The target is N-(5'-phosphoribosyl)anthranilate isomerase from Geobacillus thermodenitrificans.

Target sequence: MAMVRLKYCGNRSADDVQVALASGADYLGFIFTESKRNVSPEEVKHWLALASLGDKQLVGVFVNASVDQIASVTEQLPLHVVQCHGHETPAELAVVKEATRLSVWKAIHHDDGALETMKQYAGVADGYVVDSRVAGAWGGTGVSFDWEAVPRYLEEAARQGVPCFIAGGITPDNIERLLAYRPDGIDISSGIETDGRKDPAKMKQIEEKTKQYLAVGKGAK

Starting minibinder sequence: SLTNAELRRDMELLKKYRRKFLRRKREAAESGNAAEFSTARSQGAYATMVMVLAQLARQLKRNLAENPDAFATDQDLADYELEQ

In silico complex, binder last:
Amino acid sequence: MAMVRLKYCGNRSADDVQVALASGADYLGFIFTESKRNVSPEEVKHWLALASLGDKQLVGVFVNASVDQIASVTEQLPLHVVQCHGHETPAELAVVKEATRLSVWKAIHHDDGALETMKQYAGVADGYVVDSRVAGAWGGTGVSFDWEAVPRYLEEAARQGVPCFIAGGITPDNIERLLAYRPDGIDISSGIETDGRKDPAKMKQIEEKTKQYLAVGKGAK
Amino acid sequence: SLTNAELRRDMELLKKYRRKFLRRKREAAESGNAAEFSTARSQGAYATMVMVLAQLARQLKRNLAENPDAFATDQDLADYELEQ
């Protein structure tokens, strides 16, 4: 039975990590790019030492980082996935895959050409995260893209034999509309936060709605 | 789409890491650790690099064939001649 996977991204404190590890998430994301959400491998290592990972997978998110920078982080942390969230080319992904021996996901920024861009990574990317296009005017707002486009991305990822996660503007209030498309995964950052910190009550709402949707759609027997 | 300069940059990156992979594989075999490089993941990652390198080489060849007078550098000319 295929289940929608949950990724909680942008963990940036010991408290965030503790809450996320206790949650129903399948993936925890950490951002290693130079930004206001930047974390260091040393900080993350310290936070992870305070708790058990269980079955959760760790995702390192990078934006246009060199192979050497990515490899340095993967040597310090037990990452399972490298997420390339910039303009990284198929060649750059292929090199990261070889250098780290990890699964490599490519972020696809939704726009009119995004599906053709996604096709260029066929045979190279191990998964996709389709995200709203980030513009200076829209940065940090969590704005969703028009989810009528989601089926086309899911079909292309399925043609490539890899999972497709949907990101951008997902909240407890709107997640059921996205779940109706049955994405392979859902990637949530700000929609599970209150005052810039991960909020376990919002995580619980996400998880209850995901379970209820799956039980009706797949367990109705 | 990539410019010819970007194609060449990515081809050089792939060649560099292909050489590193082959060197590490040989060194591992010499120290009794060859199994690390025989896994499906390791072989798959190497095969992916080779596939992408071949794709870029074909794209560059097509670009140069379409615009034979578009040589911008000595490297552009050398790459064109190597693909004849």
């Amino acid at each position: 039975m295929a289940m929608v996977r949950l990724k909680y991204c942008g963990n940036r404190s010991a408290d965030d990590v503790q809450v996320a590890l206790a949650s129903g998430a399948d993936y925890l994301g950490f951002i290693f790019t130079e930004s206001k959400r930047n974390v260091s491998p040393e900080e993350v290592k310290h936070w992870l030492a305070l708790a058990s990972l269980g079955d959760k997978q760790l995702v390192g998110v990078f934006v246009n980082a060199s192979v050497d920078q990515i490899a340095s982080v993967t040597e310090q942390l037990p990452l399972h996935v490298v997420q390339c969230h910039g303009h990284e080319t198929p060649a750059e992904l292929a090199v990261v895959k070889e250098a780290t021996r990890l699964s490599v996901w490519k972020a696809i920024h939704h726009d009119d050409g995004a599906l053709e861009t996604m096709k260029q990574y066929a045979g190279v990317a191990d998964g996709y995260v389709v995200d709203s296009r980030v513009a200076g005017a829209w940065g940090g707002t969590g704005v969703s893209f028009d989810w009528e486009a989601v089926p086309r991305y899911l079909e292309e990822a399925a043609r490539q034999g890899v999972p497709c996660f949907i990101a951008g503007g997902i909240t407890p209030d709107n997640i059921e509309r996205l779940l109706a498309y049955r994405p392979d995964g859902i990637d949530i950052s700000s929609g599970i936060e209150t005052d810039g910190r991960k909020d376990p009550a919002k995580m619980k709402q996400i998880e209850e709605k995901t379970k209820q949707y799956l039980a009706v759609g797949k367990g109705a027997k | 789409s990539l410019t010819n300069a970007e194609l060449r940059r990515d081809m050089e990156l792939l060649k560099k890491y292909r050489r590193k992979f082959l060197r590490r594989k040989r060194e591992a075999a010499e120290s009794g650790n060859a199994a690390e490089f025989s896994t499906a993941r390791s072989q798959g990652a190497y095969a992916t690099m080779v596939m992408v390198l071949a794709q870029l080489a074909r794209q560059l060849k097509r670009n140069l064939a379409e615009n034979p007078d578009a040589f911008a550098t000595d490297q552009d000319l050398a790459d064109y001649e190597l693909e004849q």

All structures and binding outcomes here are computed predictions, with no affinity measurements behind them.

Step 1 makes the replacements L13F and T48W in the starting binder, the initial parent sequence. L13, in helix 1, rests against the target's E92 and V95, and T48, in helix 3, against its A94 and V124. Following these replacements, the target is predicted to be bound far worse than by the parent sequence. The variant cannot be placed reliably on the target. Both new side chains are bulky aromatics, so crowding is a plausible cause.

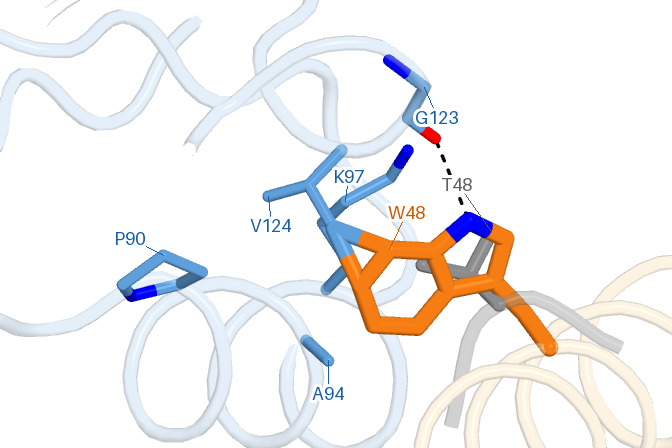
T48W near target residues A94, G123 and V124, with the old side chain gray, the new one orange and the target's residues blue. Dashes in these pictures mark polar contacts in a single prediction; a bond that most other predictions lack is treated as absent in the text.

Step 2 combines E36Q, F37K, R41A and T48R. The binder's E36 forms a salt bridge with target R101, which F37 grazes and R41 lies against, while T48 meets the target's A94 and V124. These replacements severely compromise predicted affinity, and no dependable binding mode emerges. Removing an acid and adding a lysine beside the positive R101 may be costly, as may putting a long, charged side chain against small nonpolar ones.

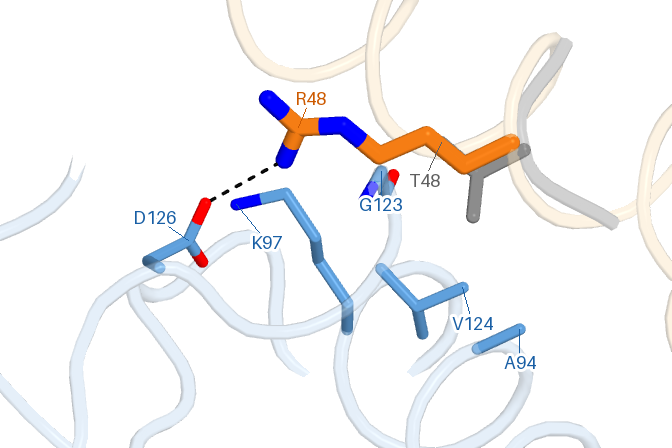
T48R among target residues A94, K97, V124 and D126.

Step 3 tries L2M, L14K, R24Y and L56Y. The binder's L2 and L56 only brush the target's T89 and A91, respectively, and L14 sits against A91. R24 pairs with target E98 but is also near the like-charged R101. In the prediction, this set appears to compromise binding badly, leaving the binder's position uncertain. A charge at nonpolar position 14 and the removal of the R24 salt bridge are both reasonable suspects.

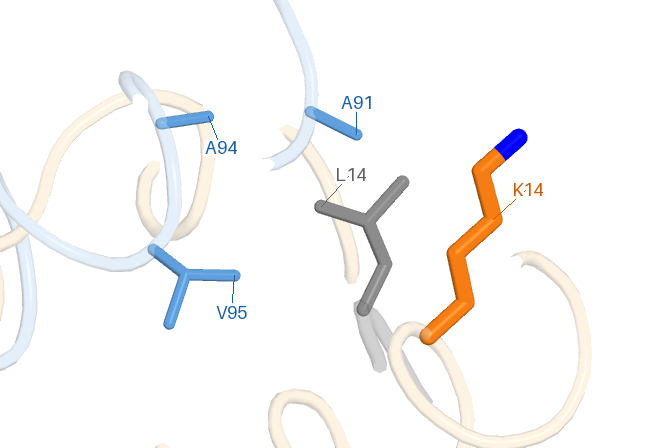
L14K near target residues A91, A94 and V95, overlaid on the parent's pose.

Step 4 pairs Y17A with F37V. The binder's Y17, in helix 1, leans on the target's V67 and V95 and hydrogen-bonds to D68, and F37, in helix 2, lightly touches R101. Given these replacements, the variant is expected to fall short of the parent sequence. A17 retains only the contact with V95, and V37 has no steady contact with the target. Either loss could matter, and valine is also a relatively poor helix former.

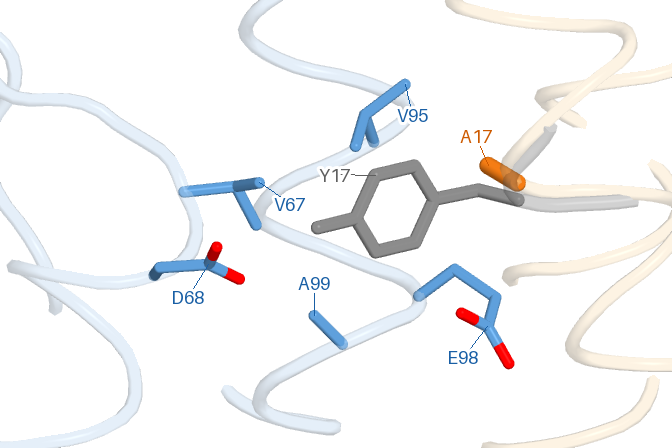
Y17A with target residues V67, D68 and V95.

Step 5, again from the starting design, pairs Y17A with A65G. Y17 reaches the target's V67, D68 and V95 as before, whereas A65 lies in a binder loop with no lasting target contact. In this variant, the binder's modelled hold on the target is stronger, and it becomes the parent sequence.

A17 again touches only V95, and G65 stays off the interface, so the contacts do not explain the gain. The tyrosine and its hydrogen bond are evidently dispensable in this setting. Since steps 4 and 5 share Y17A, their difference comes from F37V hurting, A65G helping, or both.

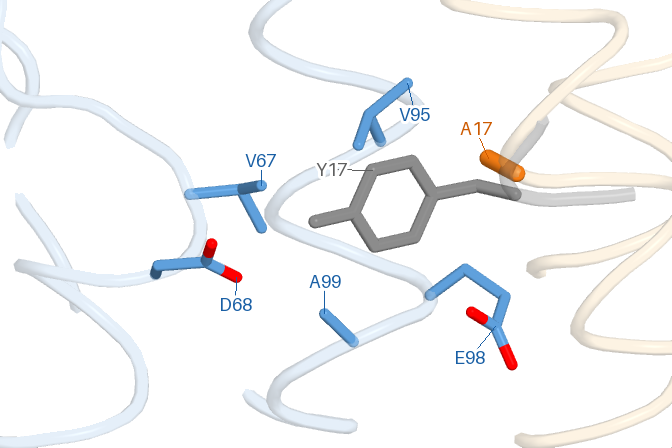
Y17A beside target residues V67, D68, V95 and E98.

Step 6 introduces F21H and R41Q. The binder's F21 lies against target E98, and R41 now both rests on target R101 and hydrogen-bonds to its backbone. Predicted affinity, with the parent sequence as reference, decreases sharply. H21 adds a hydrogen bond to E98. Q41 still touches R101 but bonds to the backbone of target L102 instead, and the binder shifts. The shorter glutamine may be unable to hold the position that arginine does.

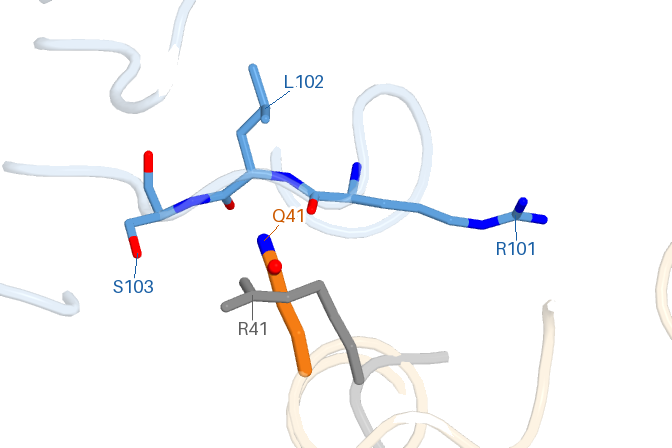
R41Q with target residues R101, L102 and S103.

Step 7 makes F37Y, S42L, T48I and L56F. The binder's F37 skims target R101 and S42 sits against it, while T48 meets target V124 and L56 just reaches A91. Following these replacements, the target is expected to be bound much less well than by the parent sequence. No convincing complex is obtained. Every replacement adds bulk, which may keep the two surfaces from fitting together.

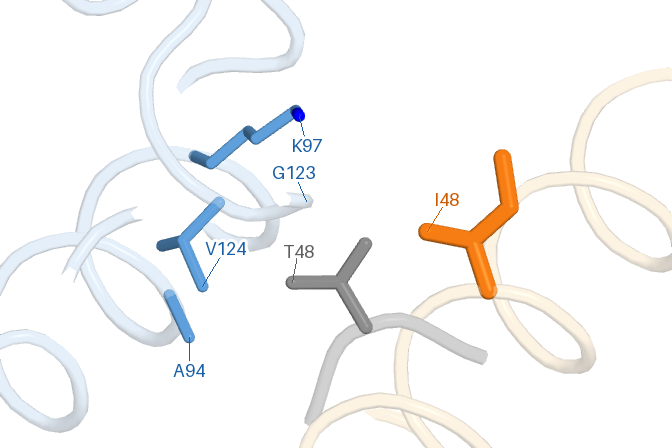
T48I near target residues A94, G123 and V124, overlaid on the parent's pose.

Step 8 changes helix 3 with Q43I and A45N. The binder's Q43 has no steady partner on the target, and A45 nestles against the target's K97 and E98. The pair greatly compromises computed affinity. N45 keeps those contacts and adds a hydrogen bond to the K97 backbone, I43 stays clear of the target, and the binder moves. The contacts alone do not account for the loss, though isoleucine could be disturbing the binder's own structure.

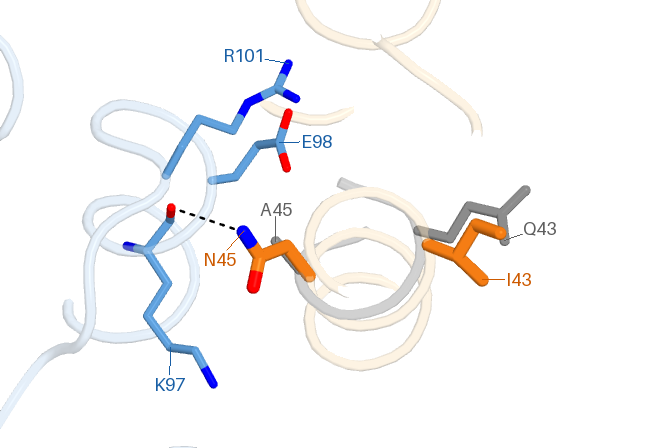
A45N and Q43I, with target residues K97, E98 and R101.

Step 9 brings together F21H, A45N, M51R and A72P. The binder's F21 touches target E98, A45 touches K97 and E98, and M51 lies against G123. A72 is in a binder loop without steady target contact. In the prediction, this set appears to boost binding, and all its replacements enter the parent sequence.

H21 hydrogen-bonds to the target's E98, N45 to the backbone of K97, and R51 to the backbone of G123, while P72 makes no lasting contact. Elsewhere, the binder's L14 gains contact with target V95 as L13 eases away from E92 and V95. Polar side chains plausibly suit these sites because a carboxylate and exposed backbone offer hydrogen-bond partners. Yet H21 and N45 made the same bonds in the losing variants of steps 6 and 8, so those bonds do not guarantee a gain. No single replacement can be given the credit.

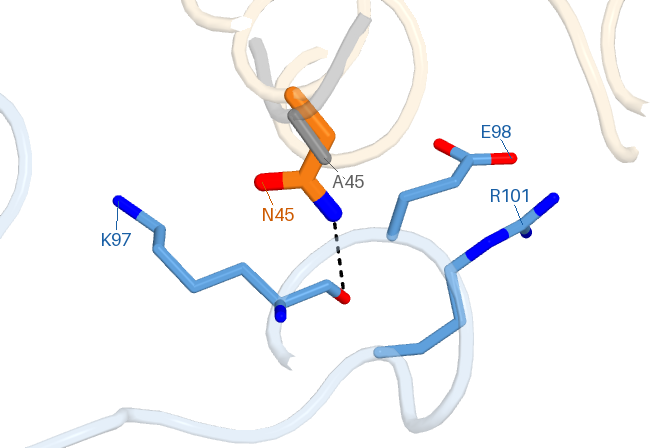
A45N against target residues K97, E98 and R101.

Step 10 tests R9Q, D10E, L13A and S42D. The binder's R9 forms a salt bridge with target E92. D10 hydrogen-bonds to target T89 and touches A91, despite the nearby negative charge of E92. L13 grazes the target's E92 and V95, and S42 grazes R101. Given these replacements, the variant is expected to fall far short of the parent sequence, and its placement is unreliable. Losing the salt bridge while lengthening the neighboring acid may leave repulsion from E92 uncompensated.

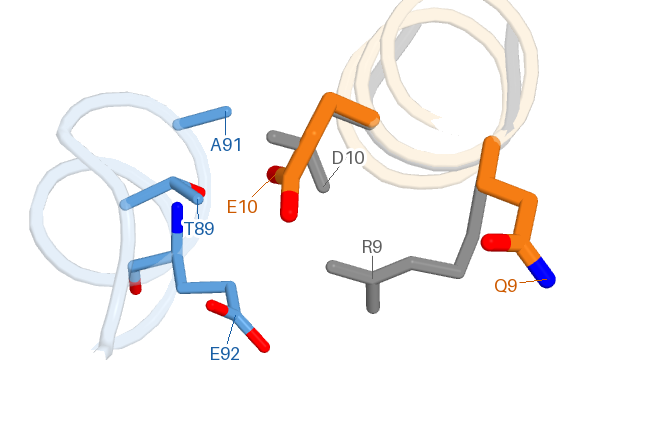
D10E and R9Q near target residues T89, A91 and E92, overlaid on the parent's pose.

Step 11 alters helix 1 with R9N, D10T, L14I and H21K. The binder's R9 pairs with target E92, D10 bonds to T89, L14 covers A91 and V95, and H21 bonds to E98. In this variant, the binder's predicted hold is far weaker, with no trustworthy pose. Lysine could in principle pair with E98, but asparagine cannot replace the R9 salt bridge, and the beta-branched threonine and isoleucine may fit this helix poorly.

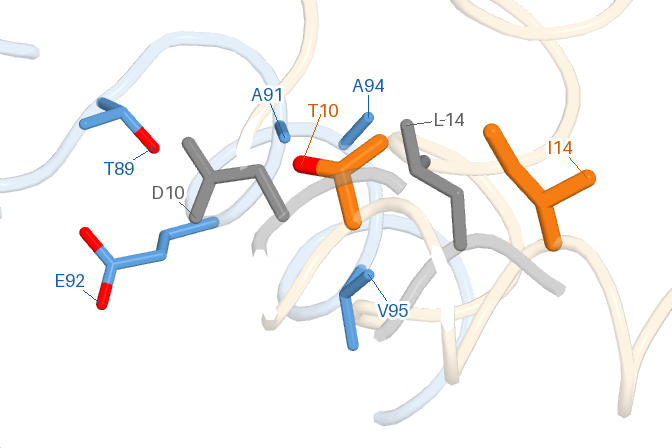
D10T and L14I near target residues T89, A91 and V95, overlaid on the parent's pose.

Step 12 makes D10L, R41M, S42Y and N45Q. The binder's D10 hydrogen-bonds to target T89, R41 and N45 bond to the target backbone at R101 and K97, and S42 brushes R101. Modelled affinity, relative to the parent sequence, decreases steeply, and the binder has no well-defined position. Leucine and methionine cannot reproduce the hydrogen bonds of the side chains they replace, which probably contributes.

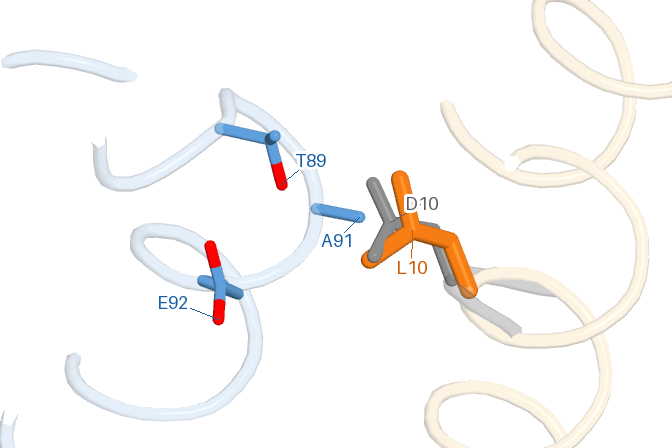
D10L near target residues T89, A91 and E92, overlaid on the parent's pose.

Step 13 combines A5E, F37A, R41Q and S42E. The binder's A5 has no steady target contact, F37 and S42 lightly touch target R101, and R41 bonds to its backbone. Following these replacements, the target is predicted to be bound far worse than by the parent sequence.

Neither E5 nor A37 holds a contact, Q41 merely brushes target S103, and E42 lies against R101. The binder's R24 regains a salt bridge with target E98, but N45 loses touch with E98 and M49 with A94. As in step 6, R41Q accompanies a large loss, suggesting that the arginine helps seat helix 3, although it is never replaced alone.

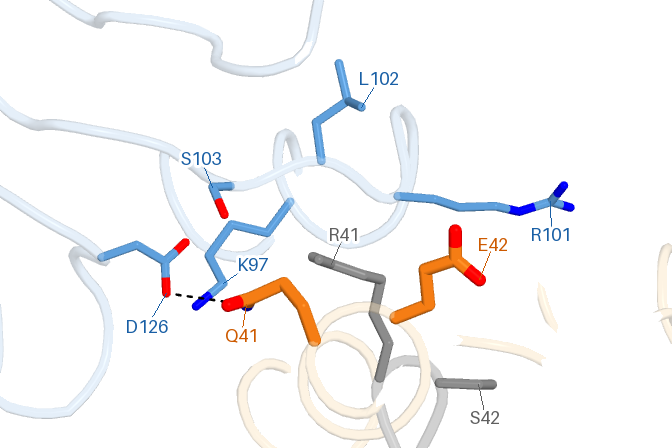
R41Q and S42E with target residues R101, L102 and S103.

Step 14 tries L14M, H21F, N45D and M49W. The binder's L14 covers the target's A91 and V95, H21 bonds to E98, N45 bonds to the K97 backbone, and M49 lies across A94 and E98. These replacements heavily compromise predicted affinity and yield no credible complex. Aspartate cannot donate a hydrogen bond as asparagine does and would bring negative charge near E98. Tryptophan may also be too large for the space over A94.

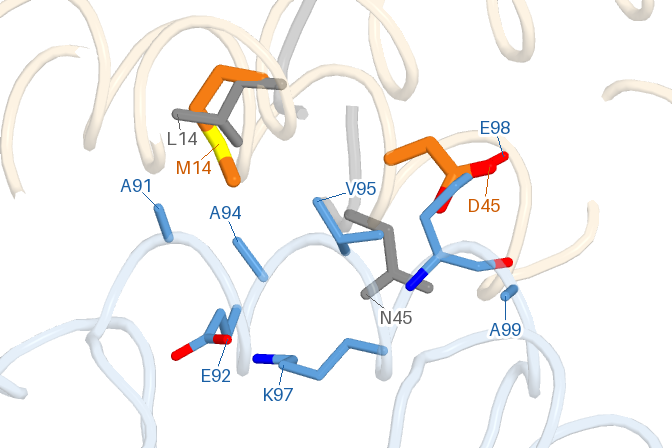
L14M and N45D near target residues A91, V95, K97 and E98, overlaid on the parent's pose.

Step 15 pairs L14E with E36R. The binder's L14 rests on the target's A91 and V95, and E36 forms a salt bridge with R101. In the prediction, the pair appears to compromise binding severely, and the binding mode is unresolved. The likely problems are a charge on a nonpolar patch and repulsion in place of attraction at R101.

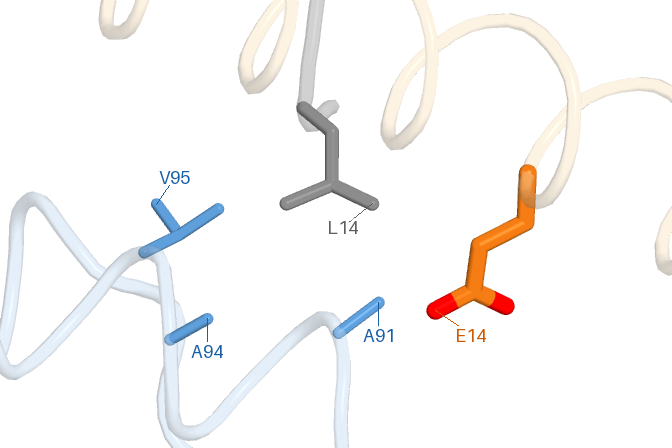
L14E near target residues A91, A94 and V95, overlaid on the parent's pose.

The best design overall is that of step 9, carrying Y17A, F21H, A45N, M51R, A65G and A72P. It is predicted to bind far better than the starting design, and its interface is modelled with confidence.

Final sequence: SLTNAELRRDMELLKKARRKHLRRKREAAESGNAAEFSTARSQGNYATMVRVLAQLARQLKRNLGENPDAFPTDQDLADYELEQ

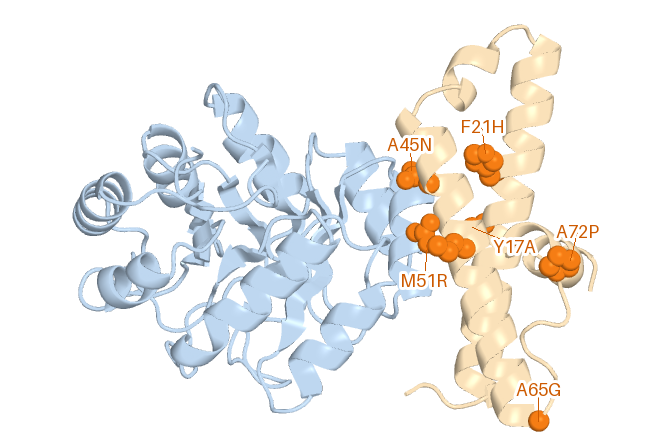
The whole final complex, with the target pale blue, the binder pale orange and the side chains that differ from the start as orange spheres.

For this target, the predictions favor modestly sized, mostly nonpolar side chains over its A91, A94, V95 and neighboring V124. The binder supplies L14, A17, T48, M49 and V52. Around that patch, they favor complementary charges, with binder R9 facing target E92 and binder E36 facing target R101. They also favor well-placed hydrogen bonds, from binder D10 to target T89, from H21 to E98, and from R41, N45 and R51 to the target backbone at R101, K97 and G123.

The predictions disfavor charge at binder position 14, added bulk at 48 and 49, and loss of R9, D10, E36 or R41. F37 also seems worth keeping despite its slight contact, since every variant replacing it is predicted to bind less well. All these replacements come in groups, so the preferences at individual positions remain inferences.